Student: Which surface of the target does this nanobody cover? The target is a thioesterase domain-containing protein from Alphaproteobacteria: MSDAAEIRMDAGALNAFLHRAFPEVDPEQMPQVLEVEAGRALLKLPYASRQLRPGGVISGPTMMSLADTAAYAMILARIGEVALSVTTSLNIHFLRGCKPGDLYAEATLLKLGRRIATVDVLMWTQGRERAAAKATVAYAIP

The starting nanobody is: EVQLVESGGGVVQPGGSLRLSCVASRIAVNRLVIAWYRQTPGNQRDWLATITRRGYLNYADSVKGRFTVSRDNAKNTVYLQMNSLRPEDTALYYCRDVEYDYWGQGTLVTVSS

The predicted pose of the binder on its target:
């Protein structure tokens, strides 16, 4: 609402950037930015069966990768297209088995400093109240 | 707790159009993130389109240009306008509140001669 002037990249710009930055990723399997606000972004990873581990739930590495991308998108929305920002830490809690389905990620900007940004990411296939994982991701900004 | 009810399905010839409705109750539709999905027998539900609270629209490549989502807050309804329908669009169509995982019961669309 009051944060429109603080957005440097909207959802369309972020999606275009992600496709350019990760050209080896199948476009239909790329995480999609659905909505961007100054302190929040919503993404979706389209379901694919290769994401499953034995036991039929979405794997930890899939969720870790999405958490990293969601945090990156949230940060770029605020600072613009800076491809050299790098993850310095990712802490993830797996709360329950992640049933198959499109995997949503909600990124919340906790802190945007000059050199470090910190983002929380909540992930679900069965709604926010039954989240499968929550991550905290820190990025170094060059 | 939101309730979602789809309607507007039916039989249509290839090249035809249908407009599906997703009526929400108990919660204003503009406070929801609503997605349309479809399902054929034996398959997972395929995502088609999403409308966010702020009105951002996202579409699957398979329907982009043919399907359009809109929202009418006064009627508490999200619509899926489907144009240039093809036999492969035959499916059971659902709307979903993706943040709280509520689904409607579905409305059947059949595209055949």
């Amino acid at each position: 609402m009051s944060d429109a002037a603080e957005i440097r990249m909207d959802a369309g710009a972020l999606n275009a950037f992600l496709h350019r930055a990760f050209p080896e990723v199948d476009p239909e399997q790329m995480p999609q930015v659905l909505e961007v606000e100054a302190g929040r972004a919503l993404l979706k990873l389209p379901y694919a069966s290769r994401q499953l581990r034995p036991g039929g739930v979405i794997s930890g590495p899939t969720m870790m990768s999405l958490a990293d991308t969601a945090a990156y998108a949230m940060i770029l929305a605020r600072i613009g297209e800076v491809a050299l920002s790098v993850t310095t830490s990712l802490n993830i809690h797996f709360l329950r088995g992640c049933k198959p389905g499109d995997l949503y990620a909600e990124a919340t900007l906790l802190k945007l400093g000059r050199r470090i940004a910190t983002v929380d990411v909540l992930m679900w296939t069965q709604g926010r109240e039954r989240a499968a994982a929550k991550a905290t991701v820190a990025y170094a900004i060059p | 707790e939101v309730q979602l009810v789809e309607s507007g399905g039916g039989v249509v010839q290839p090249g035809g159009s249908l407009r599906l409705s997703c009526v929400a109750s108990r919660i204003a539709v503009n406070r929801l993130v609503i997605a349309w999905y479809r399902q054929t027998p034996g398959n997972q539900r395929d995502w088609l389109a999403t409308i966010t609270r702020r009105g951002y629209l996202n579409y699957a490549d398979s329907v982009k240009g043919r399907f359009t989502v809109s929202r009418d807050n006064a009627k508490n309804t999200v619509y899926l306008q489907m144009n240039s329908l093809r036999p492969e669009d035959t499916a059971l169509y659902y709307c979903r509140d993706v943040e709280y995982d509520y689904w409607g019961q579905g409305t059947l669309v059949t595209v055949s001669s």

Tutor: It covers several strands and adjoining loops, where the target's hydrophobic Leu34, Tyr104 and Trp124 lie among charged residues such as Glu35, Arg40 and Lys44. All structures and outcomes here are computed, not measured. Numbering is sequential along each chain, with no antibody scheme.

Student: What does p.Arg54Asn in the binder's CDR2 do?

Tutor: It comes out ahead in the prediction and becomes the parent sequence. Arg54 rests against target Glu35 and Glu37, whereas asparagine only grazes Glu35. Binder Tyr56 loses its Glu35 contact, but binder Arg53 gains a salt bridge and backbone hydrogen bond there, which may explain the benefit.

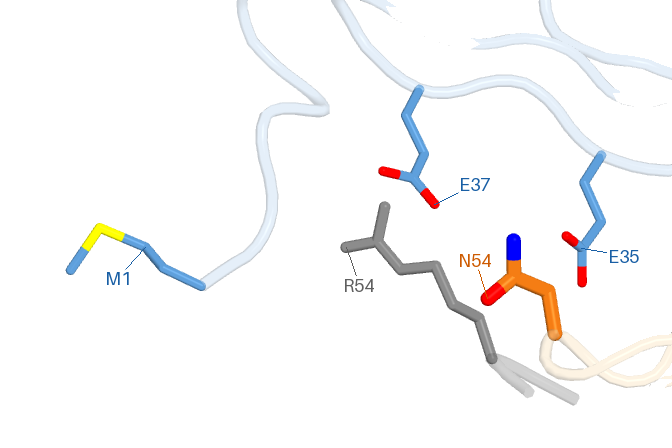
Binder p.Arg54Asn is shown with the old side chain gray, the new orange, and target Met1, Glu35 and Glu37 blue. Each close-up shows one of several predicted models, with close polar atoms joined by dashes; the text goes by what most predictions agree on, which may be fewer bonds.

Student: And combining p.Val33Arg in CDR1, p.Arg53His and p.Asn58Leu in CDR2, and p.Val98Asn in CDR3?

Tutor: That candidate is far inferior by the score, with no reliable placement. In the parent sequence, Arg53 pairs with target Glu35, Asn58 hydrogen-bonds to target Gln32, and Val98 leans on target Tyr104. No single mutation can be blamed.

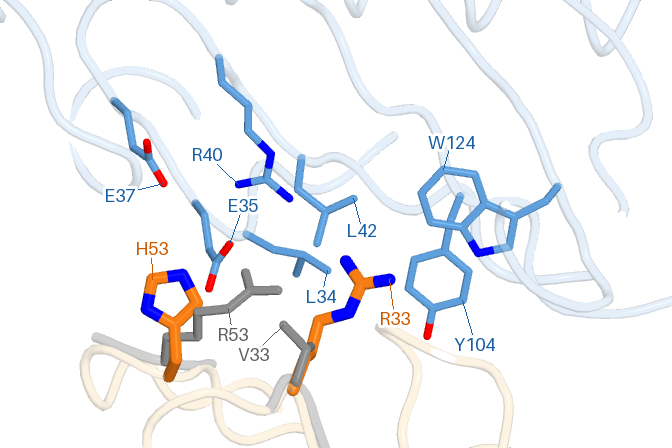
Mutations p.Val33Arg and p.Arg53His are overlaid on the earlier pose near target Glu35, Arg40 and Leu42.

Student: What about p.Thr50Asp in CDR2?

Tutor: It is superior by the score and is kept. Threonine has no lasting target contact, while aspartate forms a salt bridge with target Lys44. That added charge pair probably supplies the gain.

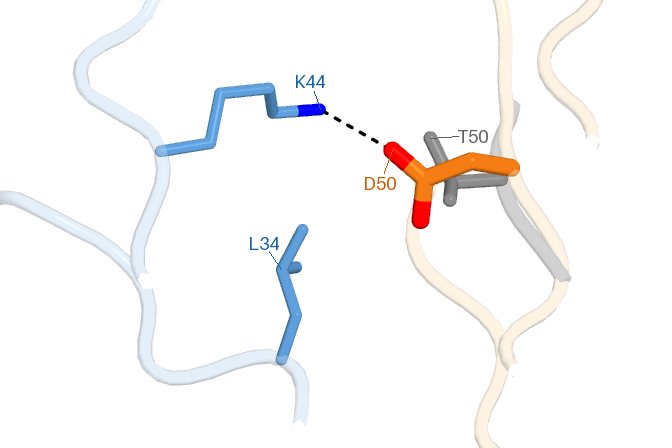
Mutation p.Thr50Asp appears beside target Leu34 and Lys44.

Student: How does p.Arg53Asn fare with p.Arg96His in CDR3?

Tutor: The pair falls far behind in the prediction. No dependable pose emerges. Replacing both long, positive side chains plausibly costs Arg53's bridge to target Glu35 and Arg96's hydrogen bond to the target's Thr125 backbone.

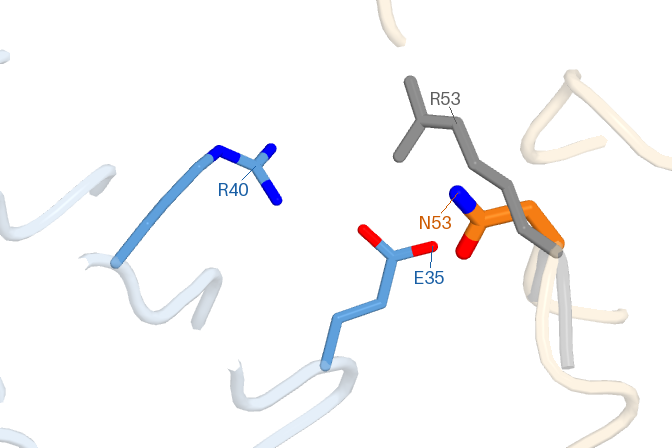
Mutation p.Arg53Asn is overlaid on the earlier pose near target Glu35 and Arg40.

Student: And the reversion p.Asn54Arg, with p.Asp101Thr in CDR3?

Tutor: This candidate comes out ahead in the prediction, so both enter the parent sequence. Asp101 lies against target Gln126; threonine hydrogen-bonds to that residue's backbone and touches target Arg130. Asn54 has no stable contact by now, and arginine merely brushes target Asp3 and Val36. The hydroxyl may suit the loop, but neither mutation is isolated.

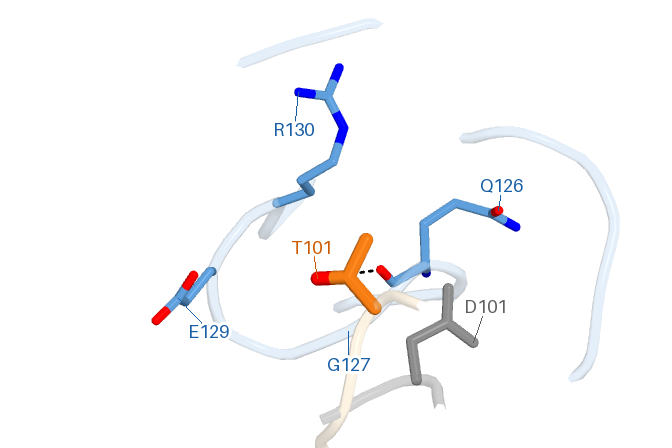
Mutation p.Asp101Thr appears with target Gln126, Gly127, Glu129 and Arg130.

Student: What happens with p.Gly55Leu and p.Asn58Asp, both in CDR2?

Tutor: By the score, they are far inferior. The complex cannot be modelled reliably. Beforehand, Gly55 has no persistent contact and Asn58 only skims target Leu34, so the contacts explain little.

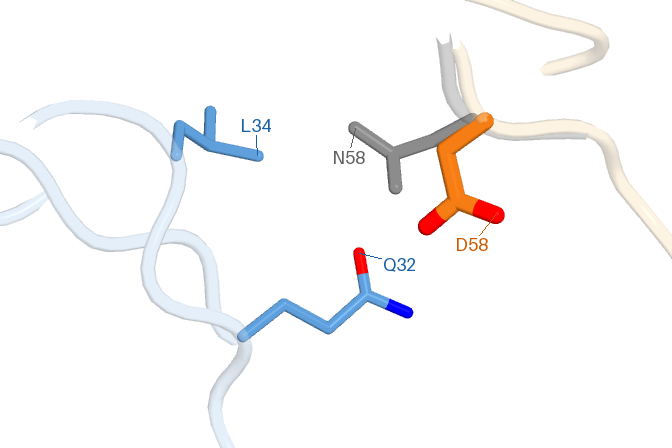
Mutation p.Asn58Asp is overlaid on the earlier pose near target Gln32 and Leu34.

Student: And p.Asn58Asp alone?

Tutor: It lands far behind in the prediction, again without a trustworthy pose, so this mutation suffices. Aspartate is about the size of asparagine, suggesting that negative charge is poorly tolerated beside the target's hydrophobic Leu34.

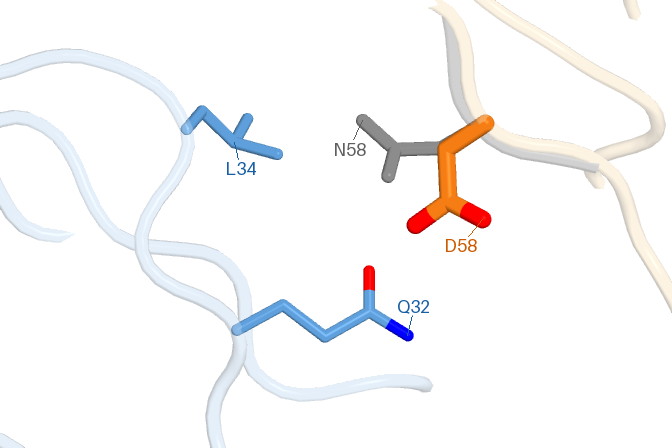
The lone p.Asn58Asp is superimposed on the earlier pose beside target Gln32 and Leu34.

Student: What if p.Asn30Ser in CDR1 accompanies p.Asn58Asp?

Tutor: The candidate is also far inferior by the score, its placement uncertain. Binder Asn30 has no regular target partner, and serine there does not offset the aspartate.

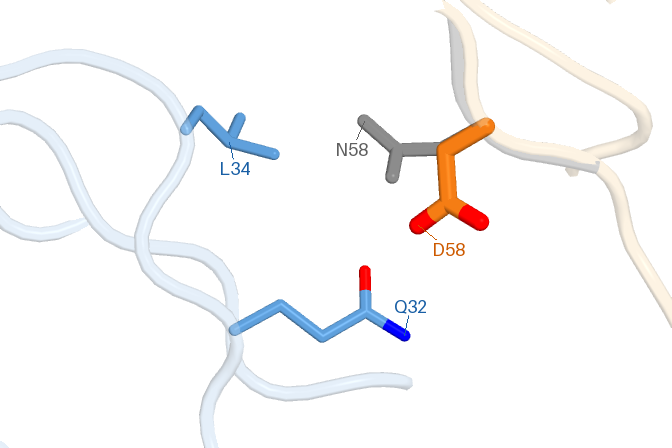
Target Gln32 and Leu34 are drawn with p.Asn58Asp, laid onto the earlier pose.

Student: How about p.Arg53Pro?

Tutor: The prediction puts it far behind. Proline still touches target Glu35, but the salt bridge and backbone hydrogen bond disappear, as does binder Thr52's contact with that glutamate. Proline lacks both a charge and a backbone NH, which likely accounts for the drop.

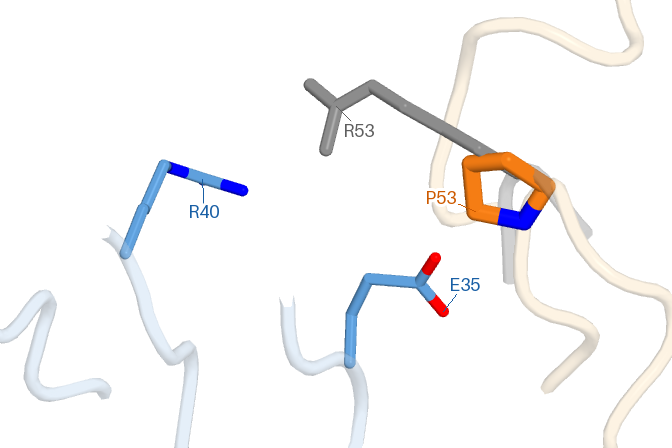
Mutation p.Arg53Pro appears beside target Glu35 and Arg40.

Student: And p.Arg96Gln?

Tutor: It is far inferior by the score. Arginine hydrogen-bonds to the backbone of target Thr125, while glutamine holds no lasting contact. Glutamine can donate hydrogen bonds too, but may be too short to reach.

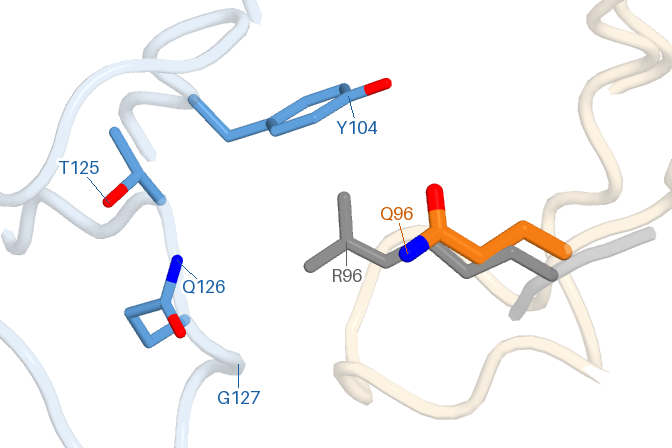
Mutation p.Arg96Gln appears with target Tyr104, Thr125, Gln126 and Gly127.

Student: What of p.Val33Thr with p.Glu99Arg in CDR3?

Tutor: Together they come out far behind in the prediction, with no convincing pose. Val33 normally rests on target Glu35, while Glu99 bridges to target Arg40 and Arg128 and lies against Trp124. Another arginine could repel those positive charges, although the threonine may contribute.

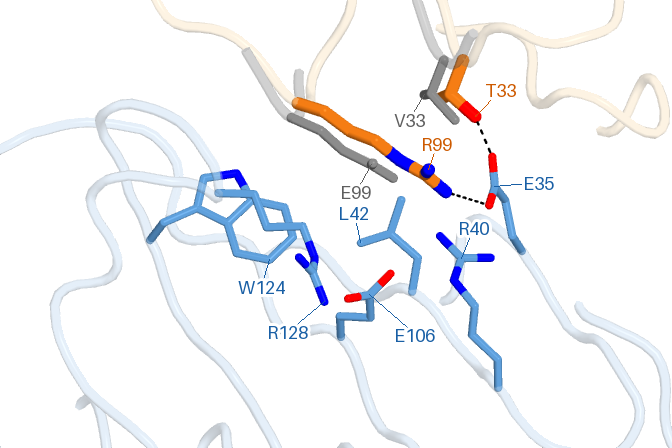
Mutations p.Glu99Arg and p.Val33Thr appear with target Glu35, Arg40, Trp124 and Arg128.

Student: And p.Asp50Thr with p.Arg54Thr?

Tutor: This candidate is far inferior to the parent sequence by the score. The bridge to target Lys44 and the faint contacts with target Asp3 and Val36 vanish, and the binder shifts. That fits a useful role for Asp50, though both mutations may matter.

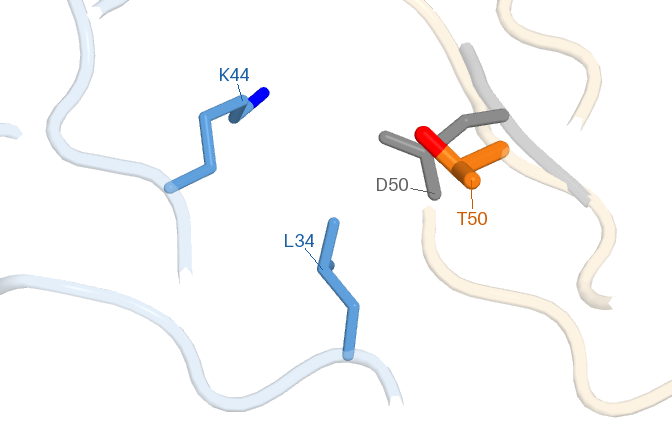
Mutation p.Asp50Thr appears beside target Leu34 and Lys44.

Student: What does p.Val33Leu do?

Tutor: It ends up far behind in the prediction. Valine sits against target Glu35; leucine only brushes Leu34, Glu35 and Leu42. Framework Gln44 gains contact with target Pro100, but binder Tyr37 and Arg53 lose hydrogen bonds to target Asp102 and Glu35, respectively, and binder Glu99 leaves target Trp124. The extra bulk may unsettle the wider interface.

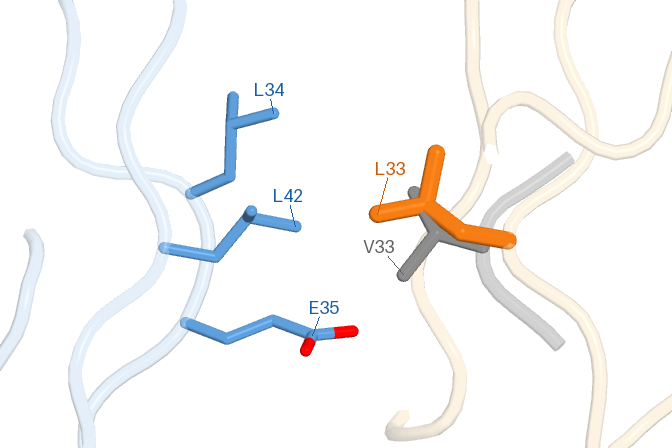
Mutation p.Val33Leu appears with target Leu34, Glu35 and Leu42.

Student: And p.Asn30Ser, p.Gly55Leu, p.Tyr56Asn and p.Tyr100His, spanning all three CDRs?

Tutor: The combination is superior by the score and is retained. Binder positions 30 and 55 still lack stable contacts, and 56 keeps a light touch on target Leu34 while losing Asp10. His100 grazes target Gln126 and Gly127, as tyrosine does, plus Glu129. Neighbouring Thr101 gains backbone hydrogen bonds to Gln126 and Glu129 and settles against the latter. A closer loop fit may be responsible, but no mutation earns individual credit.

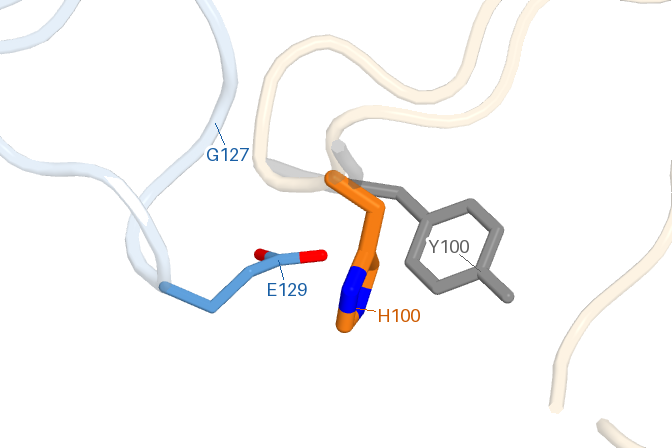
Mutation p.Tyr100His appears beside target Gly127 and Glu129.

Student: What about p.Thr52Asp and p.Arg53Ala in CDR2, with p.Val98Leu and p.Thr101Asp in CDR3?

Tutor: They come out far behind in the prediction, without a credible pose. Thr52 and Thr101 contact target Glu35 and Glu129, respectively, so aspartates could be repelled. Alanine cannot keep Arg53's salt bridge, and leucine might crowd target Tyr104. These effects cannot be separated.

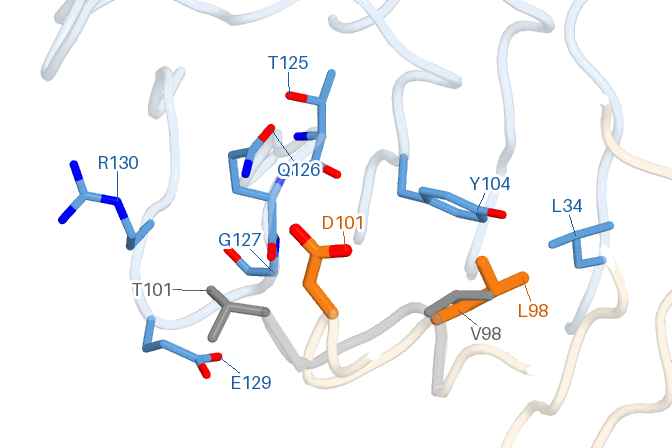
Mutations p.Thr101Asp and p.Val98Leu are overlaid on the earlier pose near target Tyr104, Gln126, Glu129 and Arg130.

Student: Which design is best overall?

Tutor: The one carrying p.Asn30Ser, p.Thr50Asp, p.Gly55Leu, p.Tyr56Asn, p.Tyr100His and p.Asp101Thr, with Arg54 restored. It is far superior to the start by the score, and its interface is confidently predicted: EVQLVESGGGVVQPGGSLRLSCVASRIAVSRLVIAWYRQTPGNQRDWLADITRRLNLNYADSVKGRFTVSRDNAKNTVYLQMNSLRPEDTALYYCRDVEHTYWGQGTLVTVSS

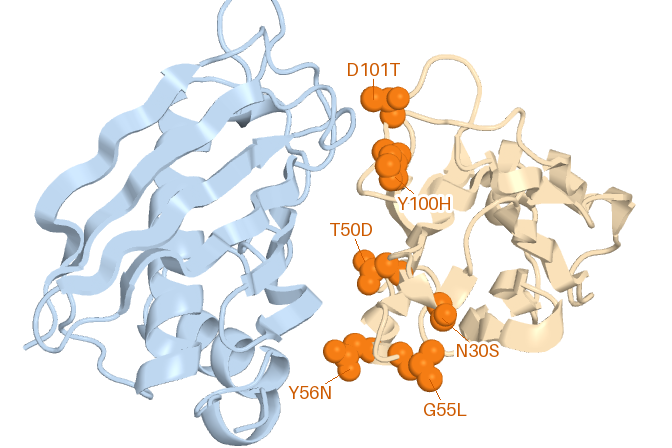
The final complex shows the target pale blue, the binder pale orange, and side chains differing from the start as orange spheres.

Student: So what does this target want from a binder?

Tutor: The predictions favor matched charges: binder Asp50, Arg53 and Glu99 facing target Lys44, Glu35 and Arg40, respectively. They also favor a long donor, Arg96, reaching the target's Thr125 backbone, and apparently a small hydroxyl side chain, Thr101, against the following loop. Compact Thr52 and Val98 cover target Leu34 and Tyr104, while framework Tyr37 hydrogen-bonds to target Asp102 and Tyr104, though none is varied alone.

In the binder, the predictions argue against leucine at 33, proline at 53, aspartate at 58, glutamine at 96 and, less certainly, a positive charge at 99.